# Design review: an antibody Fv against a Prolixibacteraceae helix-hairpin-helix domain-containing protein

Target: MEAKGDDLTKLTGVGPKLAEILVEGGFTSYAEIAAASAEAIQKVLESAGSRYASKDPAPWIEEAKGLA

Starting Fv: VH: QVQLQQSGAELVKPGASVKLSCKASGYTFTSNYMQWVKQRPGQGLEWIGEILPRNGITNYNQKFKGKATLTVDTSSSTAYMQLSSLTSEDSAVYYCANGGITLDYWGQGTTLTVSS VL: DVVMTQTPLSLPVSLGDQASISCRSSQSDDDDDEDILFHWYLQKPGQSPKLLIYKVSNRESGVPDRFSGSGSGTDFTLKISRVEAEDLGVYFCSQELEGTITFGGGTKLEIK

Here is the predicted structure of the unmutated complex.
Amino acid sequence: MEAKGDDLTKLTGVGPKLAEILVEGGFTSYAEIAAASAEAIQKVLESAGSRYASKDPAPWIEEAKGLA
Amino acid sequence: QVQLQQSGAELVKPGASVKLSCKASGYTFTSNYMQWVKQRPGQGLEWIGEILPRNGITNYNQKFKGKATLTVDTSSSTAYMQLSSLTSEDSAVYYCANGGITLDYWGQGTTLTVSS
Amino acid sequence: DVVMTQTPLSLPVSLGDQASISCRSSQSDDDDDEDILFHWYLQKPGQSPKLLIYKVSNRESGVPDRFSGSGSGTDFTLKISRVEAEDLGVYFCSQELEGTITFGGGTKLEIK
Repeated sequence: MEAKGDDLTKLTGVGPKLAEILVEGGFTSYAEIAAASAEAIQKVLESAGSRYASKDPAPWIEEAKGLA
Repeated sequence: QVQLQQSGAELVKPGASVKLSCKASGYTFTSNYMQWVKQRPGQGLEWIGEILPRNGITNYNQKFKGKATLTVDTSSSTAYMQLSSLTSEDSAVYYCANGGITLDYWGQGTTLTVSS
Repeated sequence: DVVMTQTPLSLPVSLGDQASISCRSSQSDDDDDEDILFHWYLQKPGQSPKLLIYKVSNRESGVPDRFSGSGSGTDFTLKISRVEAEDLGVYFCSQELEGTITFGGGTKLEIK
């Protein structure tokens, strides 16, 4: 059984790999991202590696508020 | 001005562990990843892993999981790599390098010789 | 498992020659952010590697404009338009895919 979540690739700059990273970090929906602090998302990105830690999650949080 | 000063050469026996150090200066130690790279004589470079000193988060090359352990001491701006269960395959020059998506500044390297 | 295949392994040149070094990745960088984290490093004898070119074609500060990088997909090239003595050493390509950095096997640029 597959848990329902949003298609995070709709967020600008979020492709399939970043979406996977966010889901594994506990961010499965626009509502969860919209409610998150940038720091919480940044920690998930840091755990995925230096490539992803360079991303700025603030635009994703703002965009998710409009999609939630 | 960025300097990465690595610890001196090590001669160790198989089966032992060793802890190599990399002291950083000239930048904010906690804000940037420290990378570790292995170079065996006559061979290319192998990425070992990285550590973010701010919070201690690490990412390892799968090949080095269980072999290498990365840590930091932020009060001394020093990164460490412990290598365990040493074999002759671990004989190499080991570099630390400062950078996130690029390896901009490299230490001078530490030569590790594992000899019976 | 990303494999970086670098050719040639040895590149003998005369000073003033143009040199070309190829690197092929077993996997294309089609990650999310359209950045291609493909870089070139030079290791001179007895020294640590130094960054030359980052993100395919961008020269690091202090790198002469006789160095240029190009490529896309799985195929990347470093060119030196006029080799000088200070350019001799071993060149390594690198790529970061899925959080793992992989280096090519190296190309030794040497006087023939």

The starting site centres on target E46, in a helix, and the following loop, including S50, R51, Y52 and K55. The heavy chain covers E46 and S50, while acidic light-chain CDR-L1 surrounds R51 and reaches target K17 on another helix.

Numbering is sequential along each chain rather than by an antibody scheme. All structures and binding effects here are computed, not measured.

## 1. Heavy-chain Q35H/E50Y

Heavy-chain E50 hydrogen-bonds to the side chain and backbone of target S50, which heavy-chain Q35 only grazes. Predicted binding is weaker than for the starting design. No reliable pose emerges, but the rings may crowd the serine.

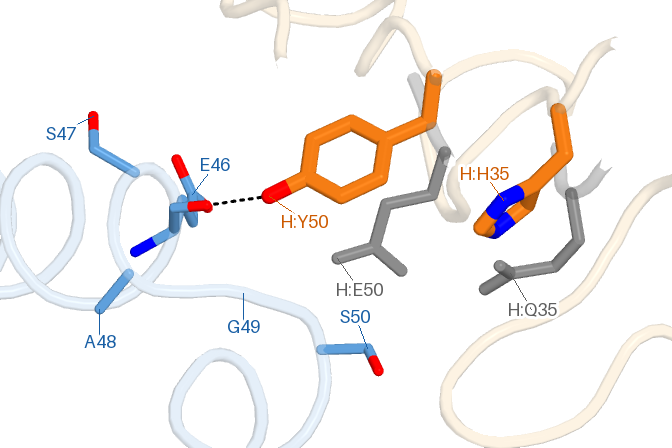
Heavy-chain Q35H/E50Y beside target E46 to S50, with old side chains gray, new ones orange and target residues blue. The close-ups each come from a single predicted structure, whose polar contacts are dashed; the text counts only contacts that most of the models share.

## 2. Heavy-chain Y33S/R54N, light-chain L37Q

Heavy-chain Y33 hydrogen-bonds to the target E46 backbone and rests against target S50 and A53. Heavy-chain R54 forms a salt bridge with E46, and light-chain L37 lies against target R51.

The modelled interaction gets much weaker. The pose is uncertain, though losing both an aromatic surface and a charge pair is a plausible cause.

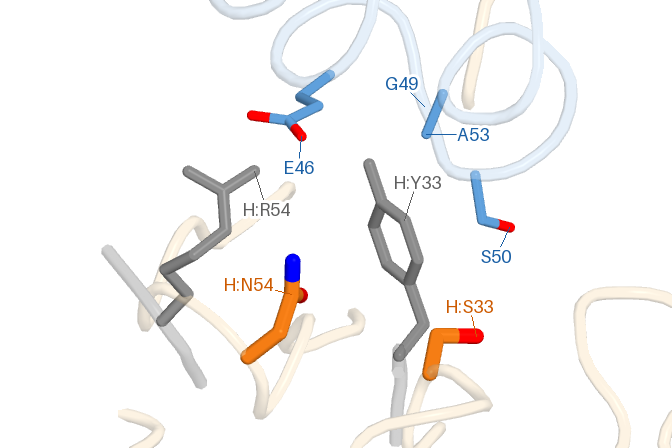
Heavy-chain Y33S/R54N with target E46, S50 and A53.

## 3. Heavy-chain I57Y, light-chain D31E/D32Q

Heavy-chain I57 contacts target E46. Light-chain D31 touches target K17 and hydrogen-bonds to target Y52, while light-chain D32 skims the region around target G15.

Together the mutations are expected to hurt. All lengthen side chains, but without a dependable pose none can be singled out.

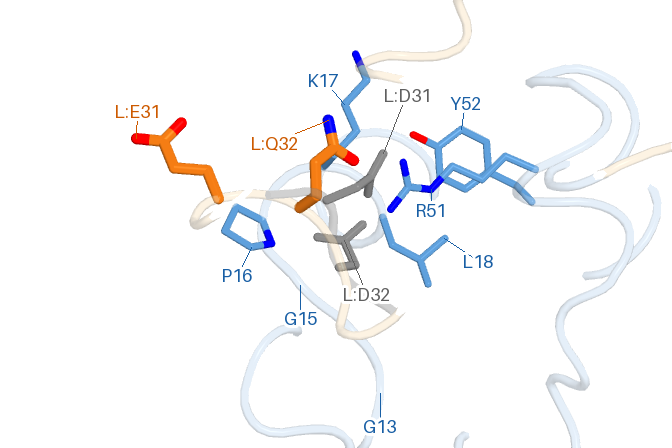
Light-chain D31E/D32Q near target G15, K17 and Y52.

## 4. Heavy-chain I57H, light-chain D33S

Heavy-chain I57 sits against target E46, and light-chain D33 pairs with target R51 and K55. This mutant is predicted to be damaging. Its placement is unresolved; removing negative charge beside a basic loop may contribute.

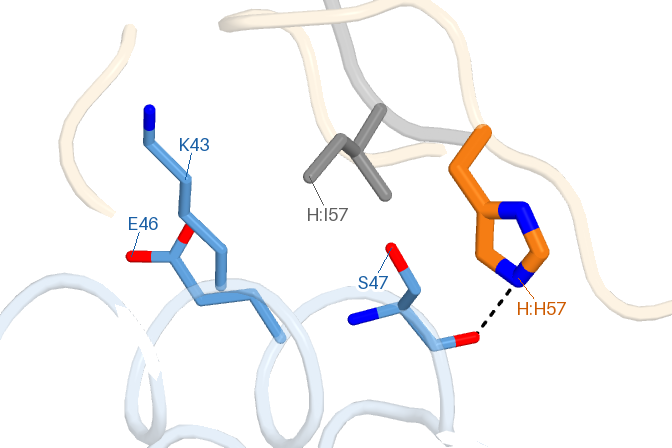
Heavy-chain I57H with target K43, E46 and S47.

## 5. Heavy-chain E50I/R54K/I57L

Heavy-chain E50 hydrogen-bonds to target S50, while heavy-chain R54 and I57 meet target E46 through charge and packing. Predicted binding is far weaker, with no trustworthy pose. An isoleucine side chain cannot hydrogen-bond, which makes E50I a reasonable suspect.

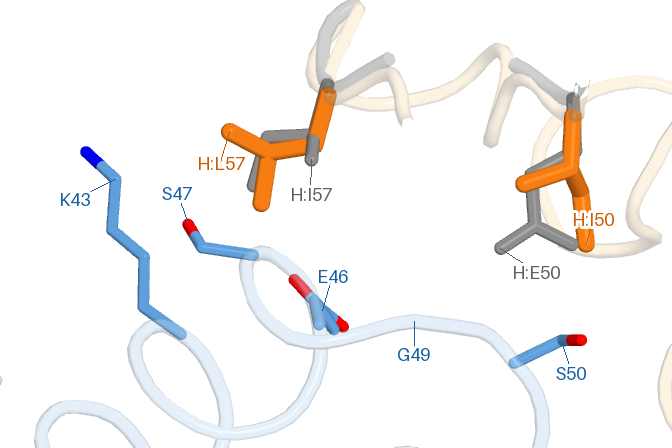
Heavy-chain E50I/I57L laid onto the earlier design's pose, near target E46, S47 and S50.

## 6. Heavy-chain E50Y, light-chain G99T

Heavy-chain E50 is a polar partner of target S50, and light-chain G99 brushes target A48 and Y52. The pair is expected to hurt badly, so the starting design remains the running best. The geometry is unsettled, but the recurrence of E50Y suggests that tyrosine fits poorly here.

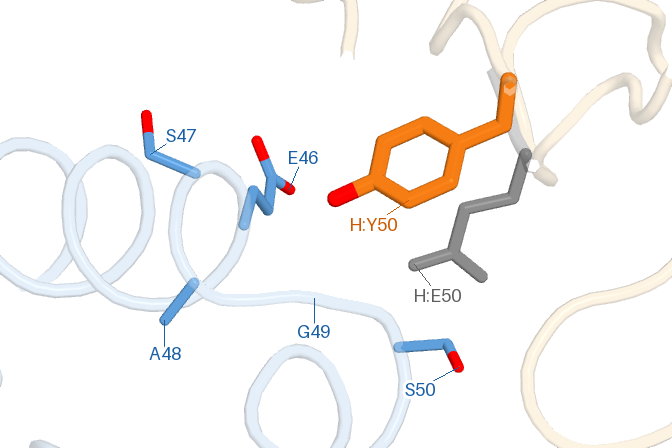
Heavy-chain E50Y beside target E46 to S50.

## 7. Heavy-chain Y33F, light-chain E96N/E98V

Heavy-chain Y33 bonds to the target E46 backbone and covers target S50 and A53. Light-chain E96 meets target R51 through packing and a backbone hydrogen bond, while light-chain E98 hardly reaches target Y52.

Predicted binding is stronger, and this mutant becomes the running best. Heavy-chain F33 keeps the packing without the hydrogen bond, light-chain N96 keeps the backbone bond, and light-chain V98 grazes target K17 and Y52. The hydroxyl looks dispensable. Thinning a crowded set of acids may help, although these contacts do not explain the gain.

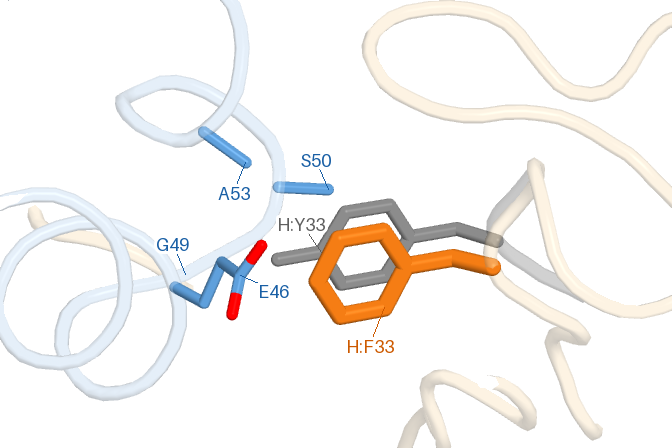
Heavy-chain Y33F with target E46, S50 and A53.

## 8. Heavy-chain N59Q, light-chain D32F/L37S

In the running best, heavy-chain N59 bonds to the target E46 backbone. Light-chain D32 nestles against target G15 to L18, hydrogen-bonding to that backbone, and light-chain L37 touches target R51.

The mutations are predicted to be tolerated, without a gain, and are not kept. The pose shifts: heavy-chain Q59 bonds to the target S47 backbone, light-chain F32 lies against target L18, R51, Y52 and K55, and light-chain S37 still touches R51. New packing may offset the lost bonds.

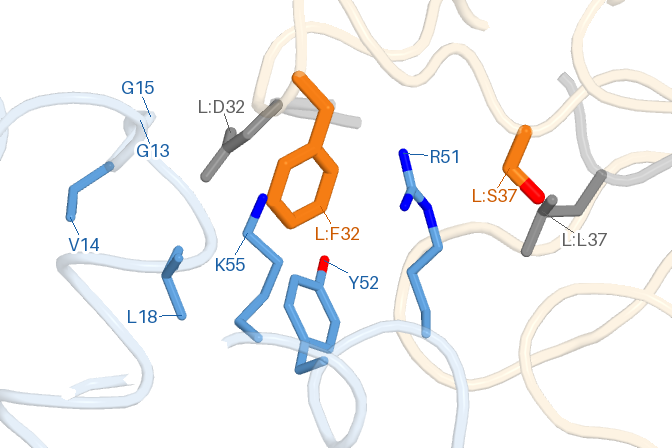
Light-chain D32F/L37S among target L18, R51, Y52 and K55.

## 9. Light-chain D31Y/G99Q

Light-chain D31 pairs with target R51, bonds to Y52 and touches K17. Light-chain G99 makes only glancing contact around target A48.

Predicted binding is about unchanged, and the running best stands. Light-chain Y31 retains only packing against R51, while light-chain Q99 contacts A48 and bonds to its backbone. A loss and a gain may cancel.

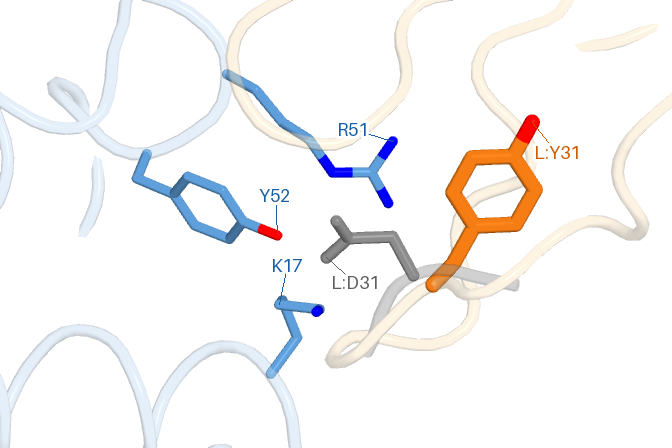
Light-chain D31Y with target K17, R51 and Y52.

## 10. Light-chain D32E

Light-chain D32 hydrogen-bonds to the backbone of target G15, K17 and L18, at the start of a helix. The modelled interaction holds level, and the mutation is dropped. Glutamate merely brushes target P16, suggesting that the aspartate's bonds add little net benefit.

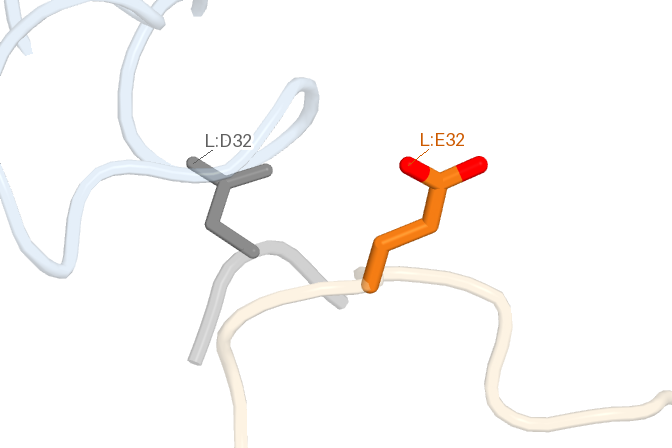
Light-chain D32E, with the old binder laid onto the new pose and no target residue close enough to draw.

## 11. Heavy-chain E50N/G100Y, light-chain D31E

Heavy-chain E50 and the heavy-chain G100 backbone both bond to target S50. Light-chain D31 engages target K17, R51 and Y52.

This combination is predicted to be severely damaging. No clear pose results; shortening one partner of S50 and enlarging the other may disrupt its niche.

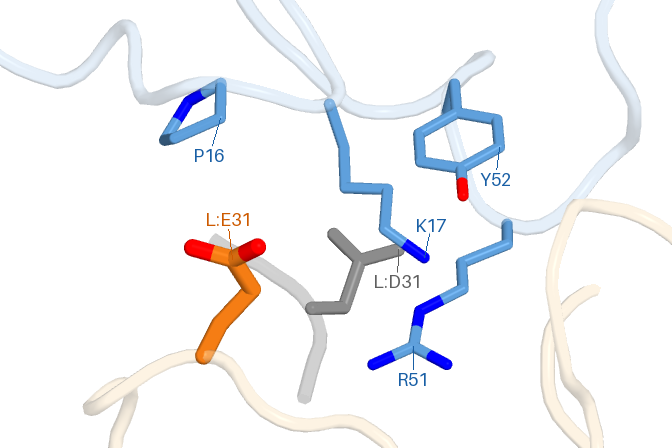
Light-chain D31E laid onto the earlier design's pose, near target K17, R51 and Y52.

## 12. Light-chain G99R

Light-chain G99 scarcely contacts target A48, G49 and Y52. The mutation is expected to help and joins the running best.

The arginine forms a salt bridge with target E24, bonds to the target S47 backbone and lies against A48, with a hydrogen bond between their backbones. Nearby, light-chain V98 gains target I21. At target S50, heavy-chain Q35 gains a bond as heavy-chain G100 loses one. This single mutation earns the credit, probably because it combines reach with positive charge.

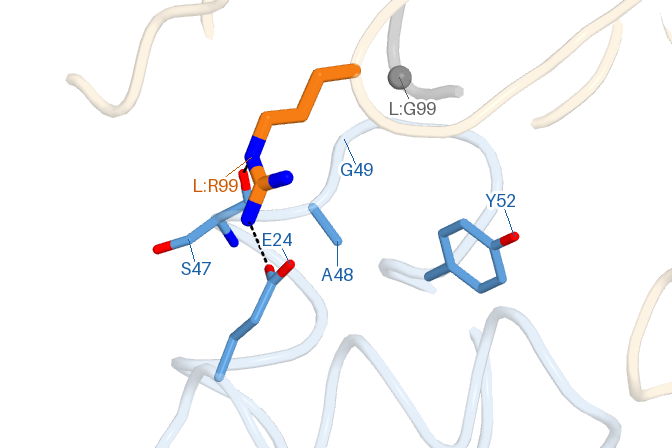
Light-chain G99R with target E24, S47 and A48.

## 13. Light-chain D33E

Light-chain D33 now only skims target G13. The change is predicted to be neutral and is not carried forward. Glutamate finds no lasting contact, consistent with a peripheral position. Target S50 trades its bonds to heavy-chain Q35 and E50 for bonding to light-chain N96, so its partners appear somewhat interchangeable.

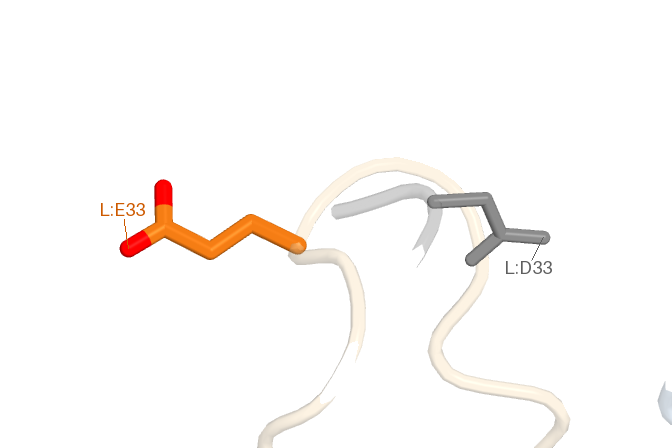
Light-chain D33E, with the old binder laid onto the new pose and no target residue within drawing range.

## 14. Heavy-chain N55S, light-chain L37P/L97I

Heavy-chain N55 hydrogen-bonds to target E46. Light-chain L37 rests on target R51, which light-chain L97 just grazes.

The modelled interaction gets weaker. Heavy-chain S55 loses E46, while both light-chain replacements keep similar contacts. Light-chain V98 also loses its packing. Serine may be too short, or the other mutations may distort their loops.

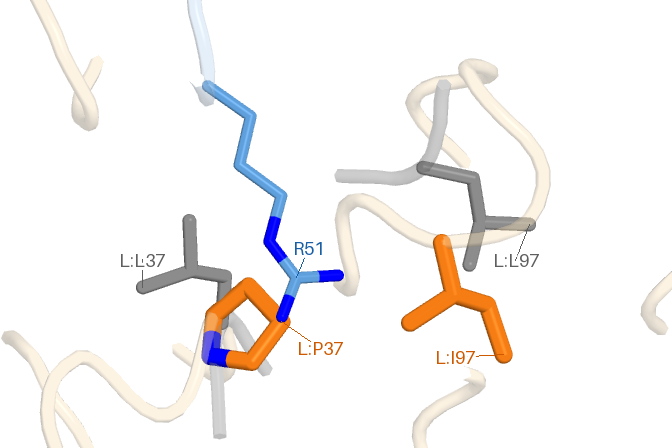
Light-chain L37P/L97I beside target R51.

## 15. Light-chain D31S/L97V

Light-chain D31 forms a salt bridge with target R51 and bonds to target Y52; light-chain L97 has little contact with R51.

Predicted binding is much weaker. Light-chain S31 keeps only a hydrogen bond to R51, and light-chain V97 stays marginal. Losing the carboxylate is a likely cause, but both mutants at light-chain L97 fare poorly, so that leucine may support its loop.

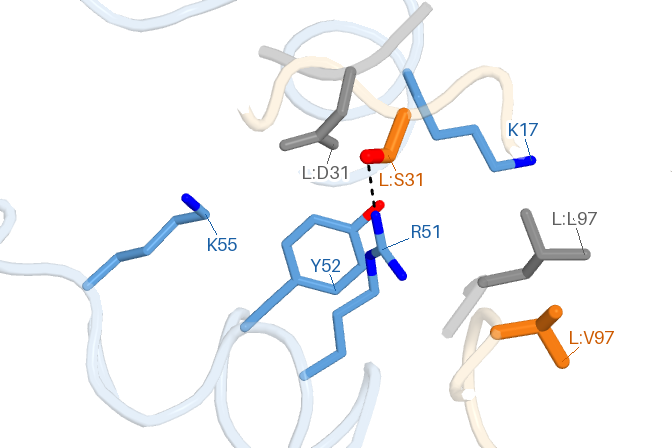
Light-chain D31S/L97V with target K17, R51 and Y52.

## 16. Heavy-chain F33E/I101L

Heavy-chain F33 covers target G49, S50 and A53, and heavy-chain I101 lightly touches target S50 and R51. The pair is expected to hurt. Heavy-chain L101 now lies against R51, but heavy-chain E33 retains only S50. A flat ring probably covers these small residues better than a charged group does.

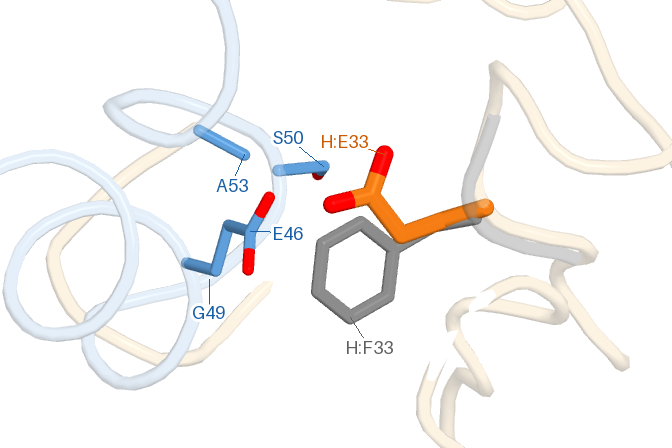
Heavy-chain F33E with target G49, S50 and A53.

## 17. Heavy-chain R54K, light-chain L37G

Heavy-chain R54 pairs with target E46, and light-chain L37 leans on target R51. The mutant is predicted to be advantageous and becomes the running best.

Heavy-chain K54 preserves the salt bridge, while light-chain G37 almost loses R51. Light-chain D31 gains packing against target K17 and L18, and light-chain D35 pairs with target K55. Glycine may let CDR-L1 settle differently, though neither mutation is tested alone.

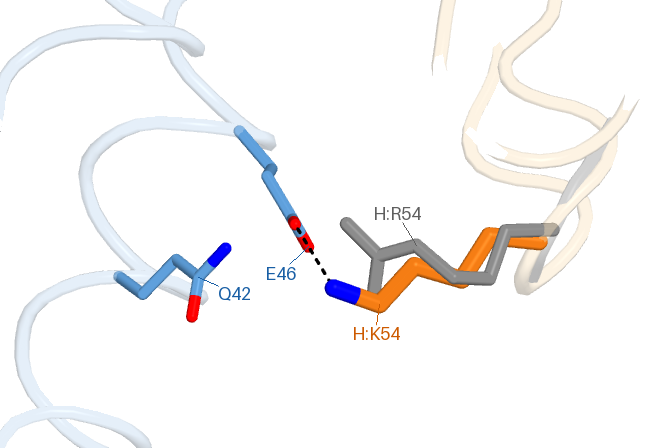
Heavy-chain R54K with target Q42 and E46.

## The resulting design

Mutant 17 is the overall best, carrying heavy-chain Y33F/R54K and light-chain L37G/E96N/E98V/G99R. Its predicted binding is far stronger than the starting design's, and its interface is modelled with confidence.

Final Fv: VH: QVQLQQSGAELVKPGASVKLSCKASGYTFTSNFMQWVKQRPGQGLEWIGEILPKNGITNYNQKFKGKATLTVDTSSSTAYMQLSSLTSEDSAVYYCANGGITLDYWGQGTTLTVSS VL: DVVMTQTPLSLPVSLGDQASISCRSSQSDDDDDEDIGFHWYLQKPGQSPKLLIYKVSNRESGVPDRFSGSGSGTDFTLKISRVEAEDLGVYFCSQNLVRTITFGGGTKLEIK

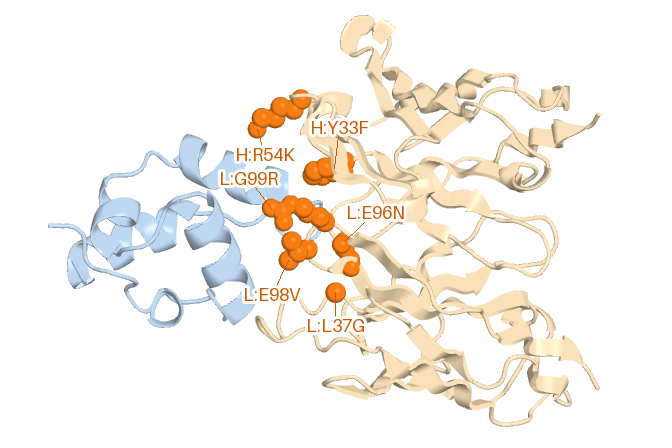
The final complex, with the target pale blue, the binder pale orange and side chains that differ from the start as orange spheres.

## What this target wants

On the heavy chain, the predictions favor surrounding target E46 with a positive residue at 54, asparagine at 55 and aliphatic side chains at 52 and 57. They also favor an aromatic ring at heavy-chain 33 over target G49, S50 and A53, with polar heavy-chain Q35 and E50 beside that serine.

On the light chain, the clearest preference is arginine at 99, reaching target E24. The favored design also has aspartate at 29 for target R51, at 35 for target K55, and at 31 for target Y52 and the K17/L18 backbone. Neutral light-chain N96, hydrophobic V98 and small G37 are supported only in combination, while light-chain 32 and 33 tolerate some change.

The predictions argue against replacing heavy-chain E50, removing the heavy-chain 33 ring, enlarging heavy-chain G100, swapping light-chain D31 for serine or glutamate, and altering heavy-chain I57 or light-chain L97. Each of these cautions rests on mutants with several mutations, so individual blame remains an inference.